# Notebook: a nanobody on an actinomycete sigma factor

## The starting design and how it sits

The target is an ECF-subfamily RNA polymerase sigma-70 factor from Actinomycetes, one of a family of proteins that direct RNA polymerase to promoters. The sequence used may be a single domain of it.

Target sequence: MSAAEARTRFETLYRAHRAPVLAFLLRRTDQPADAADVLAEVFTTVWRRIDDVPDGDAALPWLFGVAHRSLANHSRGHRRRLRLVDALASALGRFTRTTAAGDHPVLDAALAELSDVDRTIVTLTAWEQRTPAEIAAILDLTPGTVRTRLHRARNRLRTALEEPSASRSAV

The binder is a nanobody of 116 residues, numbered sequentially along the chain rather than by an antibody scheme.

Starting design: QVQLVESGGGLVQPGGRLRLSCAASGFTSAILKYQWYRQSPGTERELVAAIRVDDGSTDYGDSVKGRFTISRDNAKTTVYLEMNSLKPEDTATYYCSAKVVLLDYWGRGTQVTVSS

Folding the sequences together gives this model.
């Protein structure tokens, strides 16, 4: 690929995917500065590996894979407090007005008790709306493994949200 | 928990119109998407329409595209299905659903009958 072709392709990828990658990072970091730092790392990787970036619809999952790995390597290692979709829509200038994110302590606790892998699978499904095949590619897993973990995570979330403390007496 | 209550169903003649409502309560700020499904006896539920809370984007089943419109009240947790140019094949029980992360919550449904 010529230098001019590489520059054009990079600019196309950046313009098309900067917003969804930033959204992914903002949801998984406590401070916008950390999301901005990881975003820069992601697109530095895109430039370095421009010939490896898939064409078409496979590009965004590939970028999420880079973002996931870059976030894991981020040395500041923030404790993850997952933000519900609503705060993210507001931060990106979306039109949908939503109630305050993080007002769901039972849901937040249930998500926090999942393993890092399971929580990533759950949030990629719920917020980024990725299919099991896409998530498998992002995380270097099989689609079967992703579907199995989703099934179990769904059951755990259901249990946590439907009378999770009903049997907990004042003993 | 999310509770969903549908209303607005009834008997209508072919070519008529109806407006269904779905009122949500409970964990409504955690809802990512609302959907309308329908089911006739002996069939599987089919997606009619969906609306995302975060960006307002919509999706429709092929058989209703151009005739039905899903919308949300910005000030309330109420979702609507405007049904125009109704046909006998639109006769079904219509269900509202809401997705919270991976969990789907369902209303009890409202009957729509299109018959002369």
């Amino acid at each position: 690929m010529s230098a001019a072709e590489a520059r054009t392709r990079f600019e196309t990828l950046y313009r098309a995917h900067r917003a969804p990658v930033l959204a992914f990072l903002l949801r998984r970091t406590d401070q916008p500065a950390d999301a901005a730092d990881v975003l820069a790392e992601v697109f530095t990787t895109v430039w370095r590996r421009i010939d490896d970036v898939p064409d078409g619809d496979a590009a965004l999952p590939w970028l999420f894979g880079v973002a996931h790995r870059s976030l894991a390597n981020h040395s500041r290692g923030h404790r993850r407090r997952l933000r519900l979709v609503d705060a993210l829509a507001s931060a990106l200038g979306r039109f949908t007005r939503t109630t305050a994110a993080g007002d769901h302590p039972v849901l937040d606790a249930a998500l926090a008790e999942l393993s890092d892998v399971d929580r990533t699978i759950v949030t990629l499904t719920a917020w980024e709306q990725r299919t099991p095949a896409e998530i498998a590619a992002i995380l270097d897993l099989t689609p079967g493994t992703v579907r199995t973990r989703l099934h179990r995570a769904r059951n755990r979330l259901r249990t946590a949200l439907e009378e999770p403390s009903a049997s907990r007496s004042a003993v | 928990q999310v509770q969903l209550v549908e209303s607005g169903g009834g008997l209508v003649q072919p070519g008529g119109r109806l407006r269904l409502s779905c009122a949500a309560s409970g964990f409504t700020s955690a809802i990512l998407k609302y959907q309308w499904y329908r089911q006739s006896p002996g069939t599987e539920r089919e997606l009619v329409a969906a609306i995302r809370v975060d960006d307002g984007s919509t999706d429709y089943g092929d058989s209703v595209k151009g005739r039905f419109t899903i919308s949300r009240d910005n000030a309330k947790t109420t979702v609507y299905l405007e049904m125009n140019s109704l046909k006998p094949e639109d006769t079904a029980t219509y269900y509202c659903s809401a997705k919270v992360v991976l969990l789907d919550y369902w209303g009890r449904g409202t009957q729509v009958t299109v018959s002369s």

Every structure and every outcome described here was computed, and none was measured; whether any of these designs binds in reality is unknown.

The starting nanobody sat mainly against target helices, with CDR3 at the centre. Binder L102 reached into a largely hydrophobic pocket formed by the target's V122, T125, L150, A153, R154 and L157, and its backbone hydrogen-bonded to R154. Beside it, V101 lay against L107 and L157, and L103 against R154 and R158. CDR1 added F27 on L161, S29 hydrogen-bonded to H104, A30 on H104 and L32 on A126. From CDR2, R52 packed on Q129 and hydrogen-bonded to it. This was the first reference.

## The CDR1 and CDR2 loops beside CDR3

The first mutant was F27E+D55T. In CDR1, F27 rested on the target's L161; in CDR2, D55 had no steady contact. The mutant was predicted to bind more weakly, by a plain margin, and the reference stayed. The model gave no reliable placement to read new contacts from. Glutamate probably suits the neighbourhood of a leucine less well than phenylalanine, being charged, though D55T changed at the same time.

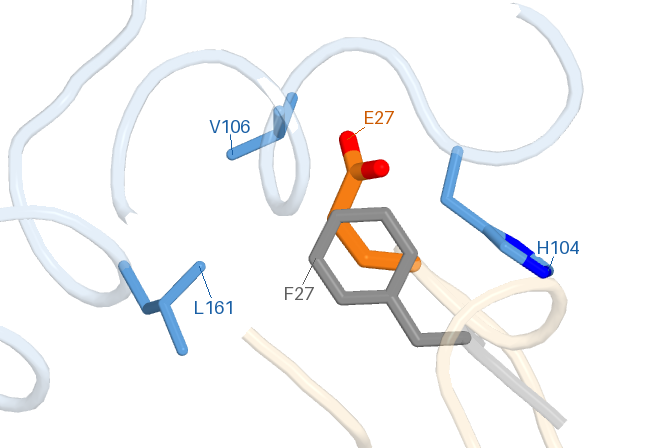
Close-up of F27E, with the old side chain in gray, the new one in orange and the target's H104, V106 and L161 in blue. The close-ups each come from a single predicted structure, whose polar contacts are dashed; only those that persist from model to model count as bonds in the text.

Next came T28P+L103V. T28, in CDR1, made no steady contact, while L103, in CDR3, packed against the target's R154 and R158. Predicted affinity was much lower, so the reference was kept. No trustworthy pose emerged. Valine offers less hydrophobic surface than leucine, but nothing in the contacts shows which substitution was costly.

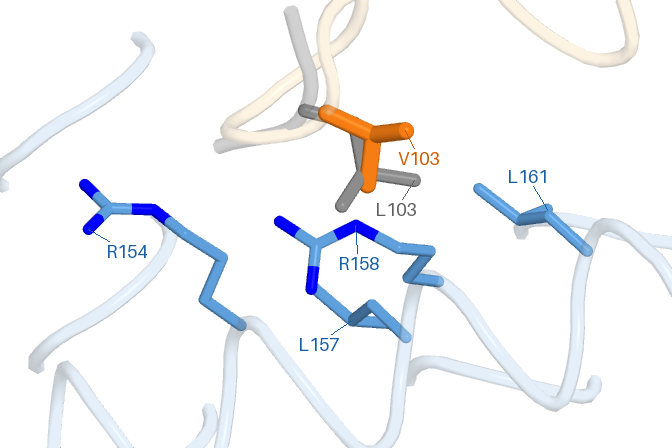
Close-up of L103V from the mutant T28P+L103V, with the target's R154, L157, R158 and L161.

The third mutant, S29G+L103V, paired the same CDR3 substitution with the removal of the S29 side chain, which had hydrogen-bonded to the target's H104. It came out far behind in the prediction, and the reference did not change. The interface could not be modelled with confidence. Glycine has no side chain to replace that hydrogen bond, which may have contributed.

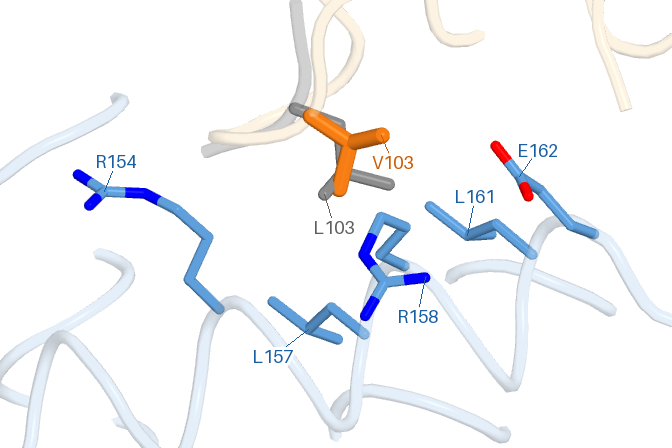
Close-up of L103V from the mutant S29G+L103V, with the target's R154, L157, R158, L161 and E162.

In CDR2, V53I+D54F enlarged two residues at the edge of the interface: V53 had only grazed the target's T98, and D54 its T96. The pair was expected to reduce affinity sharply, and the reference held. With no dependable pose, the contacts do not explain the drop. One possibility is that the added hydrophobic bulk, particularly phenylalanine in place of a charged residue, found no suitable partner there.

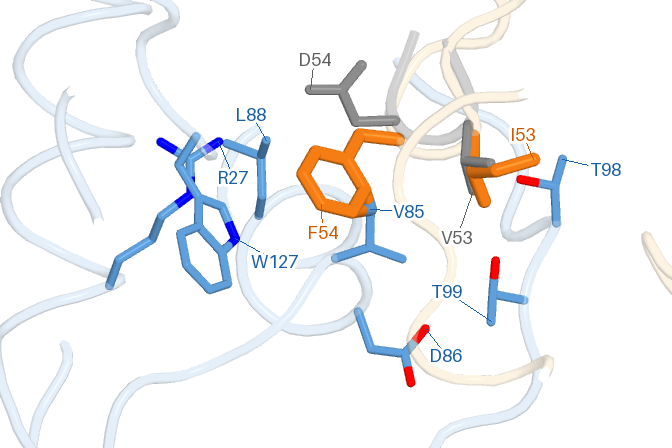
Close-up of D54F and V53I, with the target's R27, V85, D86, L88, T98, T99 and W127.

## From the middle of CDR1 to the tip of CDR3

L32V+L103W trimmed one hydrophobic residue and enlarged another. L32 lay against the target's A126, and L103 against R154 and R158. Binding was predicted to be severely impaired; the reference remained in place. The new side chains had no confidently modelled position. Tryptophan may simply be too large for the space L103 occupied, but the shortened L32 could also have mattered.

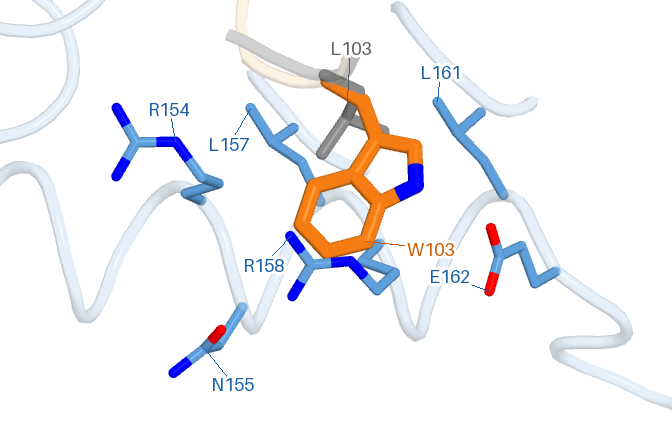
Close-up of L103W, laid onto the earlier design's pose, with the target's R154, N155, L157, R158, L161 and E162.

F27S+L102F altered both ends of the hydrophobic contact. F27 packed on the target's L161, and L102 filled the pocket lined by V122, T125, L150, A153, R154 and L157, with its backbone bonded to R154. The mutant was predicted to bind far more weakly and was not carried forward. Again no firm pose was available. Serine gives up hydrophobic surface, and phenylalanine is bulkier than leucine; either could be to blame.

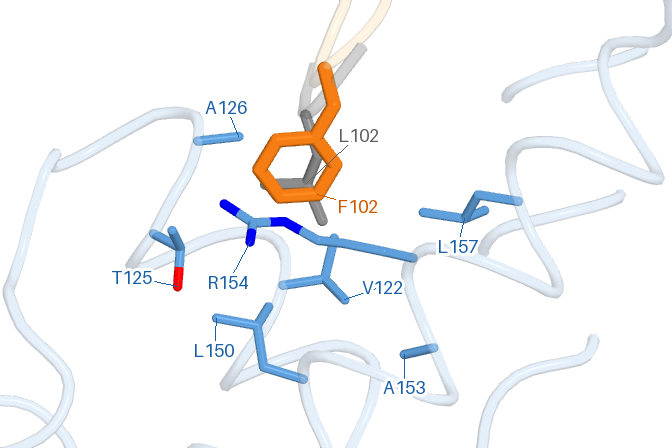
Close-up of L102F, with the target's V122, T125, A126, L150, A153, R154 and L157.

A30T+L102D placed a larger, polar residue where A30 touched the target's H104, and an acid where L102 occupied the V122, L150 and L157 pocket. Predicted affinity fell by a large margin, leaving the reference as it was. The modelled interface was too uncertain to interpret. A negative charge among hydrophobic side chains is a likely problem, even with R154 close by.

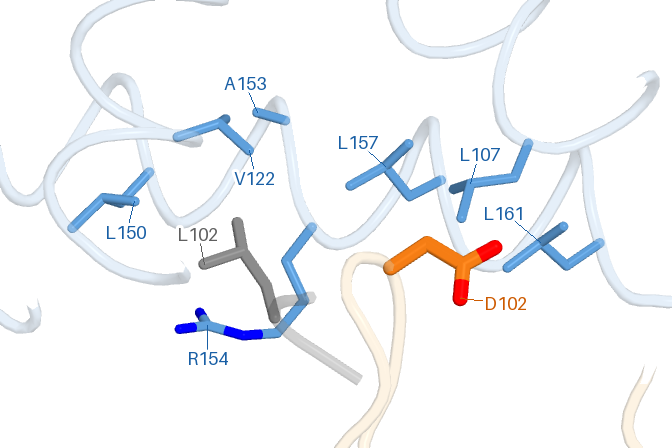
Close-up of L102D, laid onto the earlier design's pose, with the target's L107, V122, L150, A153, R154, L157 and L161.

L102V+L103V shortened both neighbouring leucines. L102 had the pocket contacts and backbone hydrogen bond already described, and L103 packed on the target's R154 and R158. This mutant was predicted to bind more tightly, by a plain margin, and became the reference. The binder shifted in its pose: V102 kept V122, T125, L150 and R154, along with the backbone hydrogen bond, while V103 packed on L157 and R158, and V100 gained L161. The smaller pair may have allowed a better overall fit, but the two effects cannot be separated.

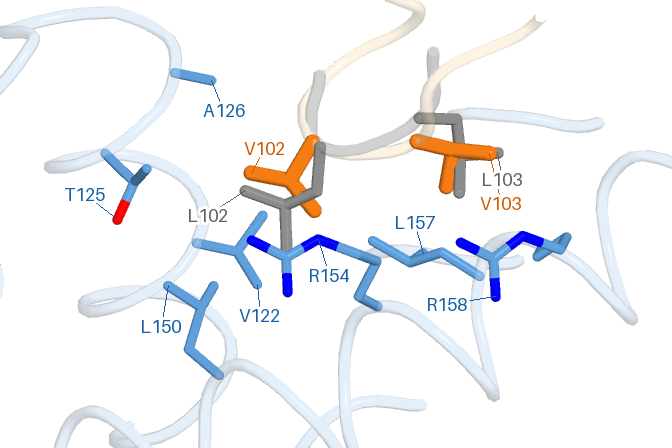
Close-up of L102V and L103V, with the target's V122, T125, A126, L150, R154, L157 and R158.

## The start of CDR1 and the flanks of CDR3

T28P+S29G was made in the new reference. There T28 merely brushed the target's H104, and S29 had only light contact with H104, V106, L107 and L161. The mutant came out plainly ahead in the prediction and replaced the reference. P28 packed on V106 and L161 and formed a backbone-to-backbone hydrogen bond with L107; G29 still lightly touched H104 and L107. V100 now packed on L107 instead of L161. Proline's nonpolar ring suits V106 and L161, a likely part of the gain, though the contribution of S29G is unknown.

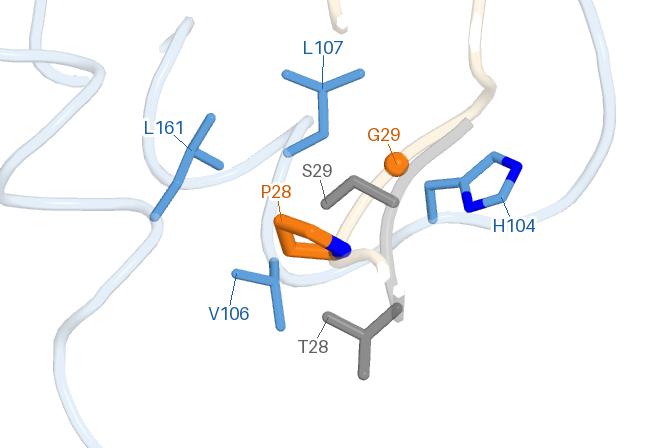
Close-up of T28P and S29G, with the target's H104, V106, L107 and L161.

R52K+V103Y kept a positive charge in CDR2 but put an aromatic ring in CDR3. R52 packed on and hydrogen-bonded to the target's Q129; V103 packed on L157, R158 and L161. The mutant was expected to have greatly reduced affinity, and the reference stood. No reliable contacts could be read. Tyrosine is much larger than valine and may not fit, while lysine may not reproduce arginine's contact with Q129.

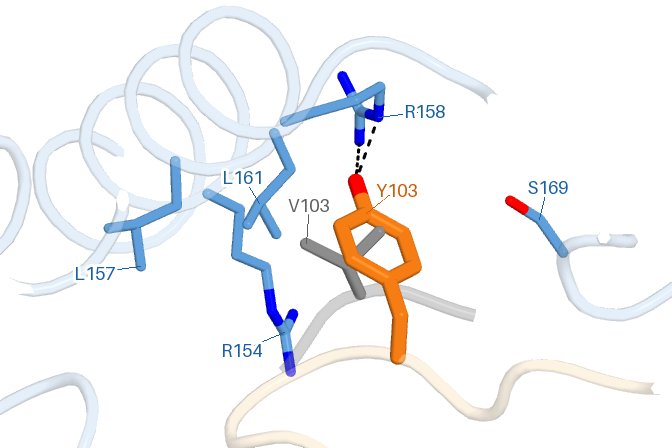
Close-up of V103Y, with the target's R154, L157, R158, L161 and S169.

K33M+Y105F removed a charge in CDR1 and a hydroxyl in CDR3. K33 had no steady contact, and Y105 only skimmed the target's L161. The pair was predicted to improve binding, by a plain margin, and was carried forward as the reference. M33 still made no steady contact, whereas F105 packed on E162. That new packing may have helped, but the contacts do not settle how the gain divides between the two.

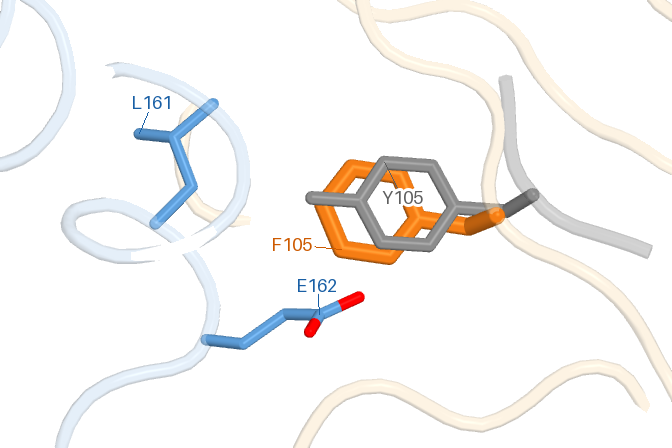
Close-up of Y105F, with the target's L161 and E162.

## Along CDR3, from 100 to 103

V100A+V102T reduced hydrophobic character at two CDR3 positions. V100 packed on the target's L107 and L161; V102 packed on V122, T125 and R154 and held the backbone hydrogen bond to R154. Predicted affinity was much lower, so the reference was retained. The model offered no settled pose. Alanine has less surface to bury, and threonine brings a polar hydroxyl to a largely hydrophobic pocket, so both may have hurt.

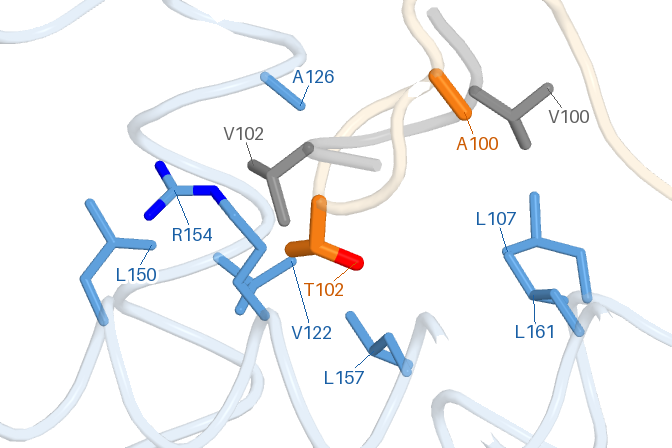
Close-up of V102T and V100A, laid onto the earlier design's pose, with the target's L107, V122, A126, L150, R154, L157 and L161.

M33K+V102L restored two residues of the starting design. M33 had no steady contact, and V102 had the contacts just given. The mutant fell far behind in the prediction and was set aside. K33 still touched nothing steadily. L102 packed on the target's V122, T125, A126, L150 and R154, but its backbone hydrogen bond to R154 was gone. Leucine's extra size may have cost that bond, so broader packing did not bring a predicted gain.

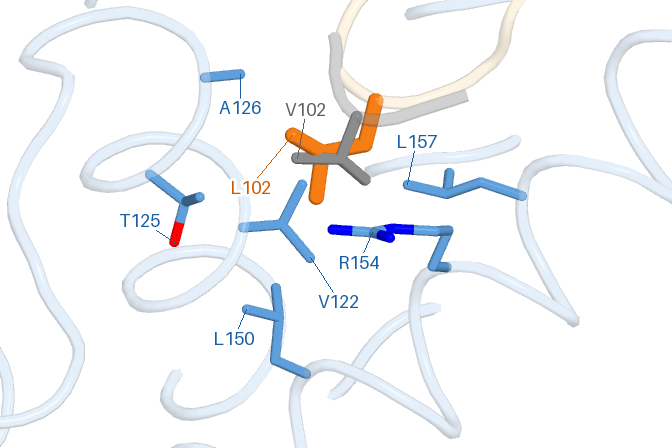
Close-up of V102L from the mutant M33K+V102L, with the target's V122, T125, A126, L150, R154 and L157.

G29N+V102P added a polar side chain in CDR1 and a proline in CDR3. G29 made only slight contact with the target's H104 and L107, while V102 sat against V122, T125 and R154 with its backbone bonded to R154. Binding was predicted to be strongly impaired, and the reference carried on unchanged. No pose could be trusted. Proline's rigidity may not suit the loop at 102, although G29N was not tested apart from it.

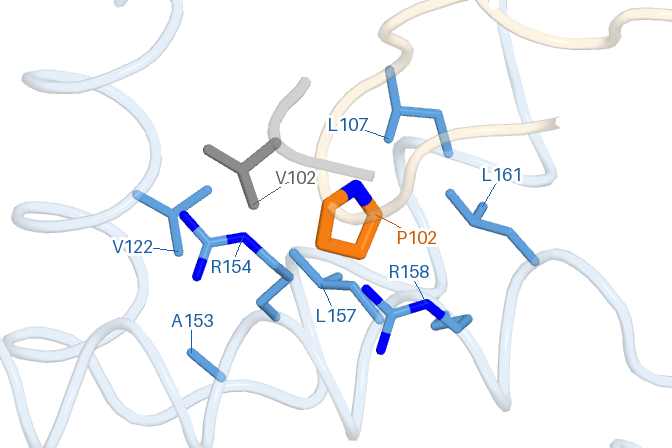
Close-up of V102P, laid onto the earlier design's pose, with the target's L107, V122, A153, R154, L157, R158 and L161.

V102L+V103L brought back both leucines. V102 had its pocket contacts and backbone hydrogen bond, and V103 packed on the target's L157, R158 and L161. The double mutant was predicted to bind much more weakly, so both valines stayed in the reference. L102 again spread over V122, T125, A126, L150 and R154 without the backbone hydrogen bond. L103 kept its three partners, but V100 lost L107. The added bulk probably disturbed the neighbouring fit.

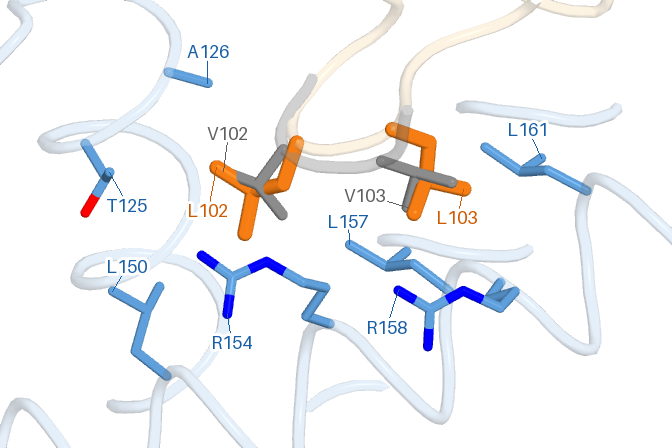
Close-up of V102L and V103L, with the target's T125, A126, L150, R154, L157, R158 and L161.

## Either side of the CDR3 pocket

L32F+F105V enlarged a CDR1 residue and shrank one in CDR3. L32 packed on the target's A126, and F105 on E162. The mutant was expected to bind far less well, and the reference was kept. F32 packed on A126 and W127, but V105 had no steady contact. The pose also moved: P28 lost V106 and its backbone bond with L107, and R52 stopped packing on Q129. R52 gained a hydrogen bond to W127's backbone, and D54 a salt bridge with the target's R27, but R52 also came near that like-charged arginine. The new contacts apparently did not repay the lost ones.

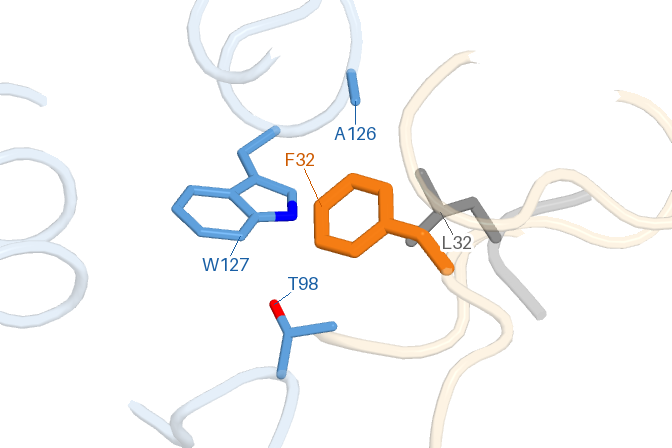
Close-up of L32F, with the target's T98, A126 and W127.

D54L+V103L joined a CDR2 substitution to a larger CDR3 residue. D54 had no steady contact, and V103 packed on the target's L157, R158 and L161. Predicted affinity dropped by a large margin, and the reference was unchanged. L54 packed on T96, while L103 touched R154, L157 and R158 but no longer L161. V100 again lost L107, as it had in the other mutant carrying V103L, which suggests that leucine at 103 disturbs its neighbour.

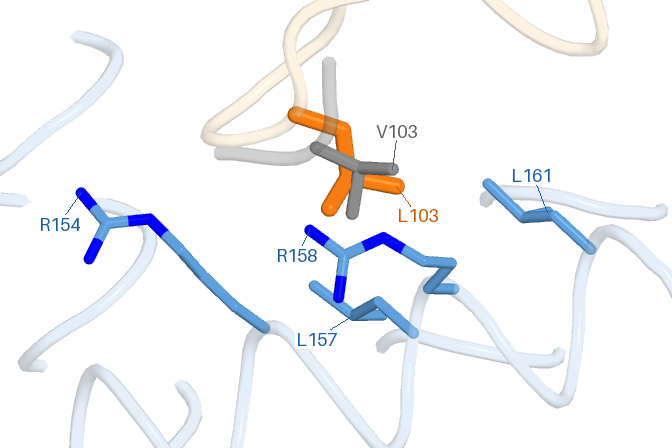
Close-up of V103L, with the target's R154, L157, R158 and L161.

L32R+V103H introduced polar character at two hydrophobic positions. L32 rested on the target's A126, and V103 on L157, R158 and L161. The mutant came out far behind in the prediction, and the reference stood. Its pose was not dependable. A charged arginine is a poor match for A126, and histidine for the leucines, so either change could account for the loss.

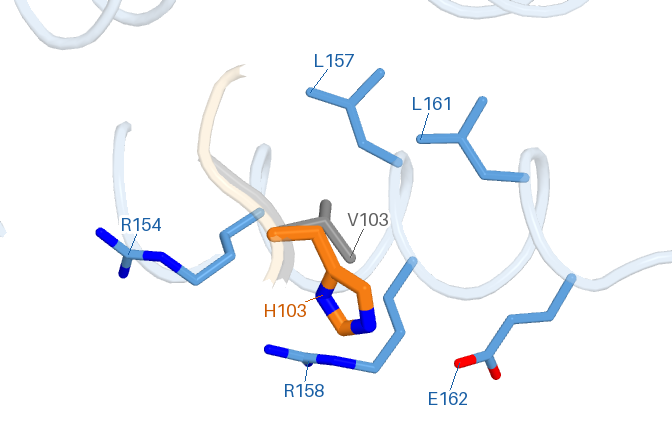
Close-up of V103H, laid onto the earlier design's pose, with the target's R154, L157, R158, L161 and E162.

## The overall best

The best design was the reference set by K33M+Y105F. It carries T28P, S29G, K33M, L102V, L103V and Y105F relative to the start, and is predicted to bind far more tightly than the starting design.

Final design: QVQLVESGGGLVQPGGRLRLSCAASGFPGAILMYQWYRQSPGTERELVAAIRVDDGSTDYGDSVKGRFTISRDNAKTTVYLEMNSLKPEDTATYYCSAKVVVVDFWGRGTQVTVSS

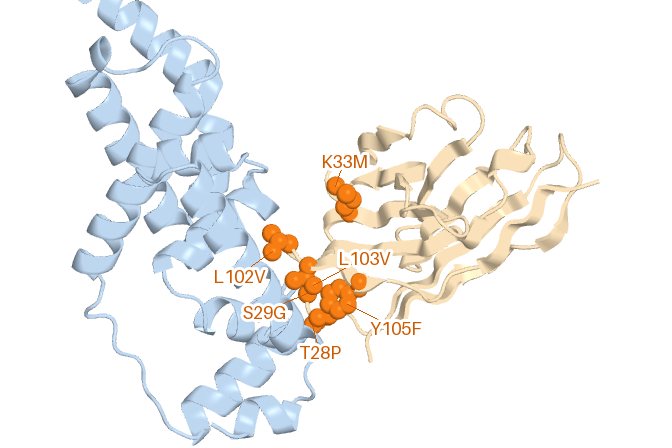
The whole final complex, with the target in pale blue, the binder in pale orange and the side chains that differ from the start as orange spheres.

## What this target wants from a binder

The predictions favor a compact, hydrophobic CDR3. At 102, valine fits the pocket around V122, T125 and R154 while its backbone bonds to R154. At 103, valine suits L157, R158 and L161, and at 100 it covers L107 and L161. Mutants with aromatic, polar or charged residues, or proline, at 102 all fared much worse, as did those with tryptophan, tyrosine or histidine at 103. Each had a second substitution, so these are cautions rather than isolated effects. Returning leucine to either position in the later reference also went with large losses. Yet L103V itself failed in two early pairings, so its value appears to depend on its surroundings.

In CDR1, a nonpolar residue at 28 is favored, with proline reaching V106 and L161; this too depends on context, since T28P first appeared in a losing pair. Small residues at 29 and 30 and leucine at 32 belong to the best predicted interface. In CDR2, arginine at 52 is worth keeping for Q129, and hydrophobic replacements at 54 are best avoided. Phenylalanine at 105 is favored for its packing on E162, though its separate contribution remains unproven.

The broader lesson is that more contact is not always better: several mutants gained contacts and were still predicted to bind more weakly. Here the predictions favor modest side chains that fit together and preserve the backbone hydrogen bonds to R154 and L107.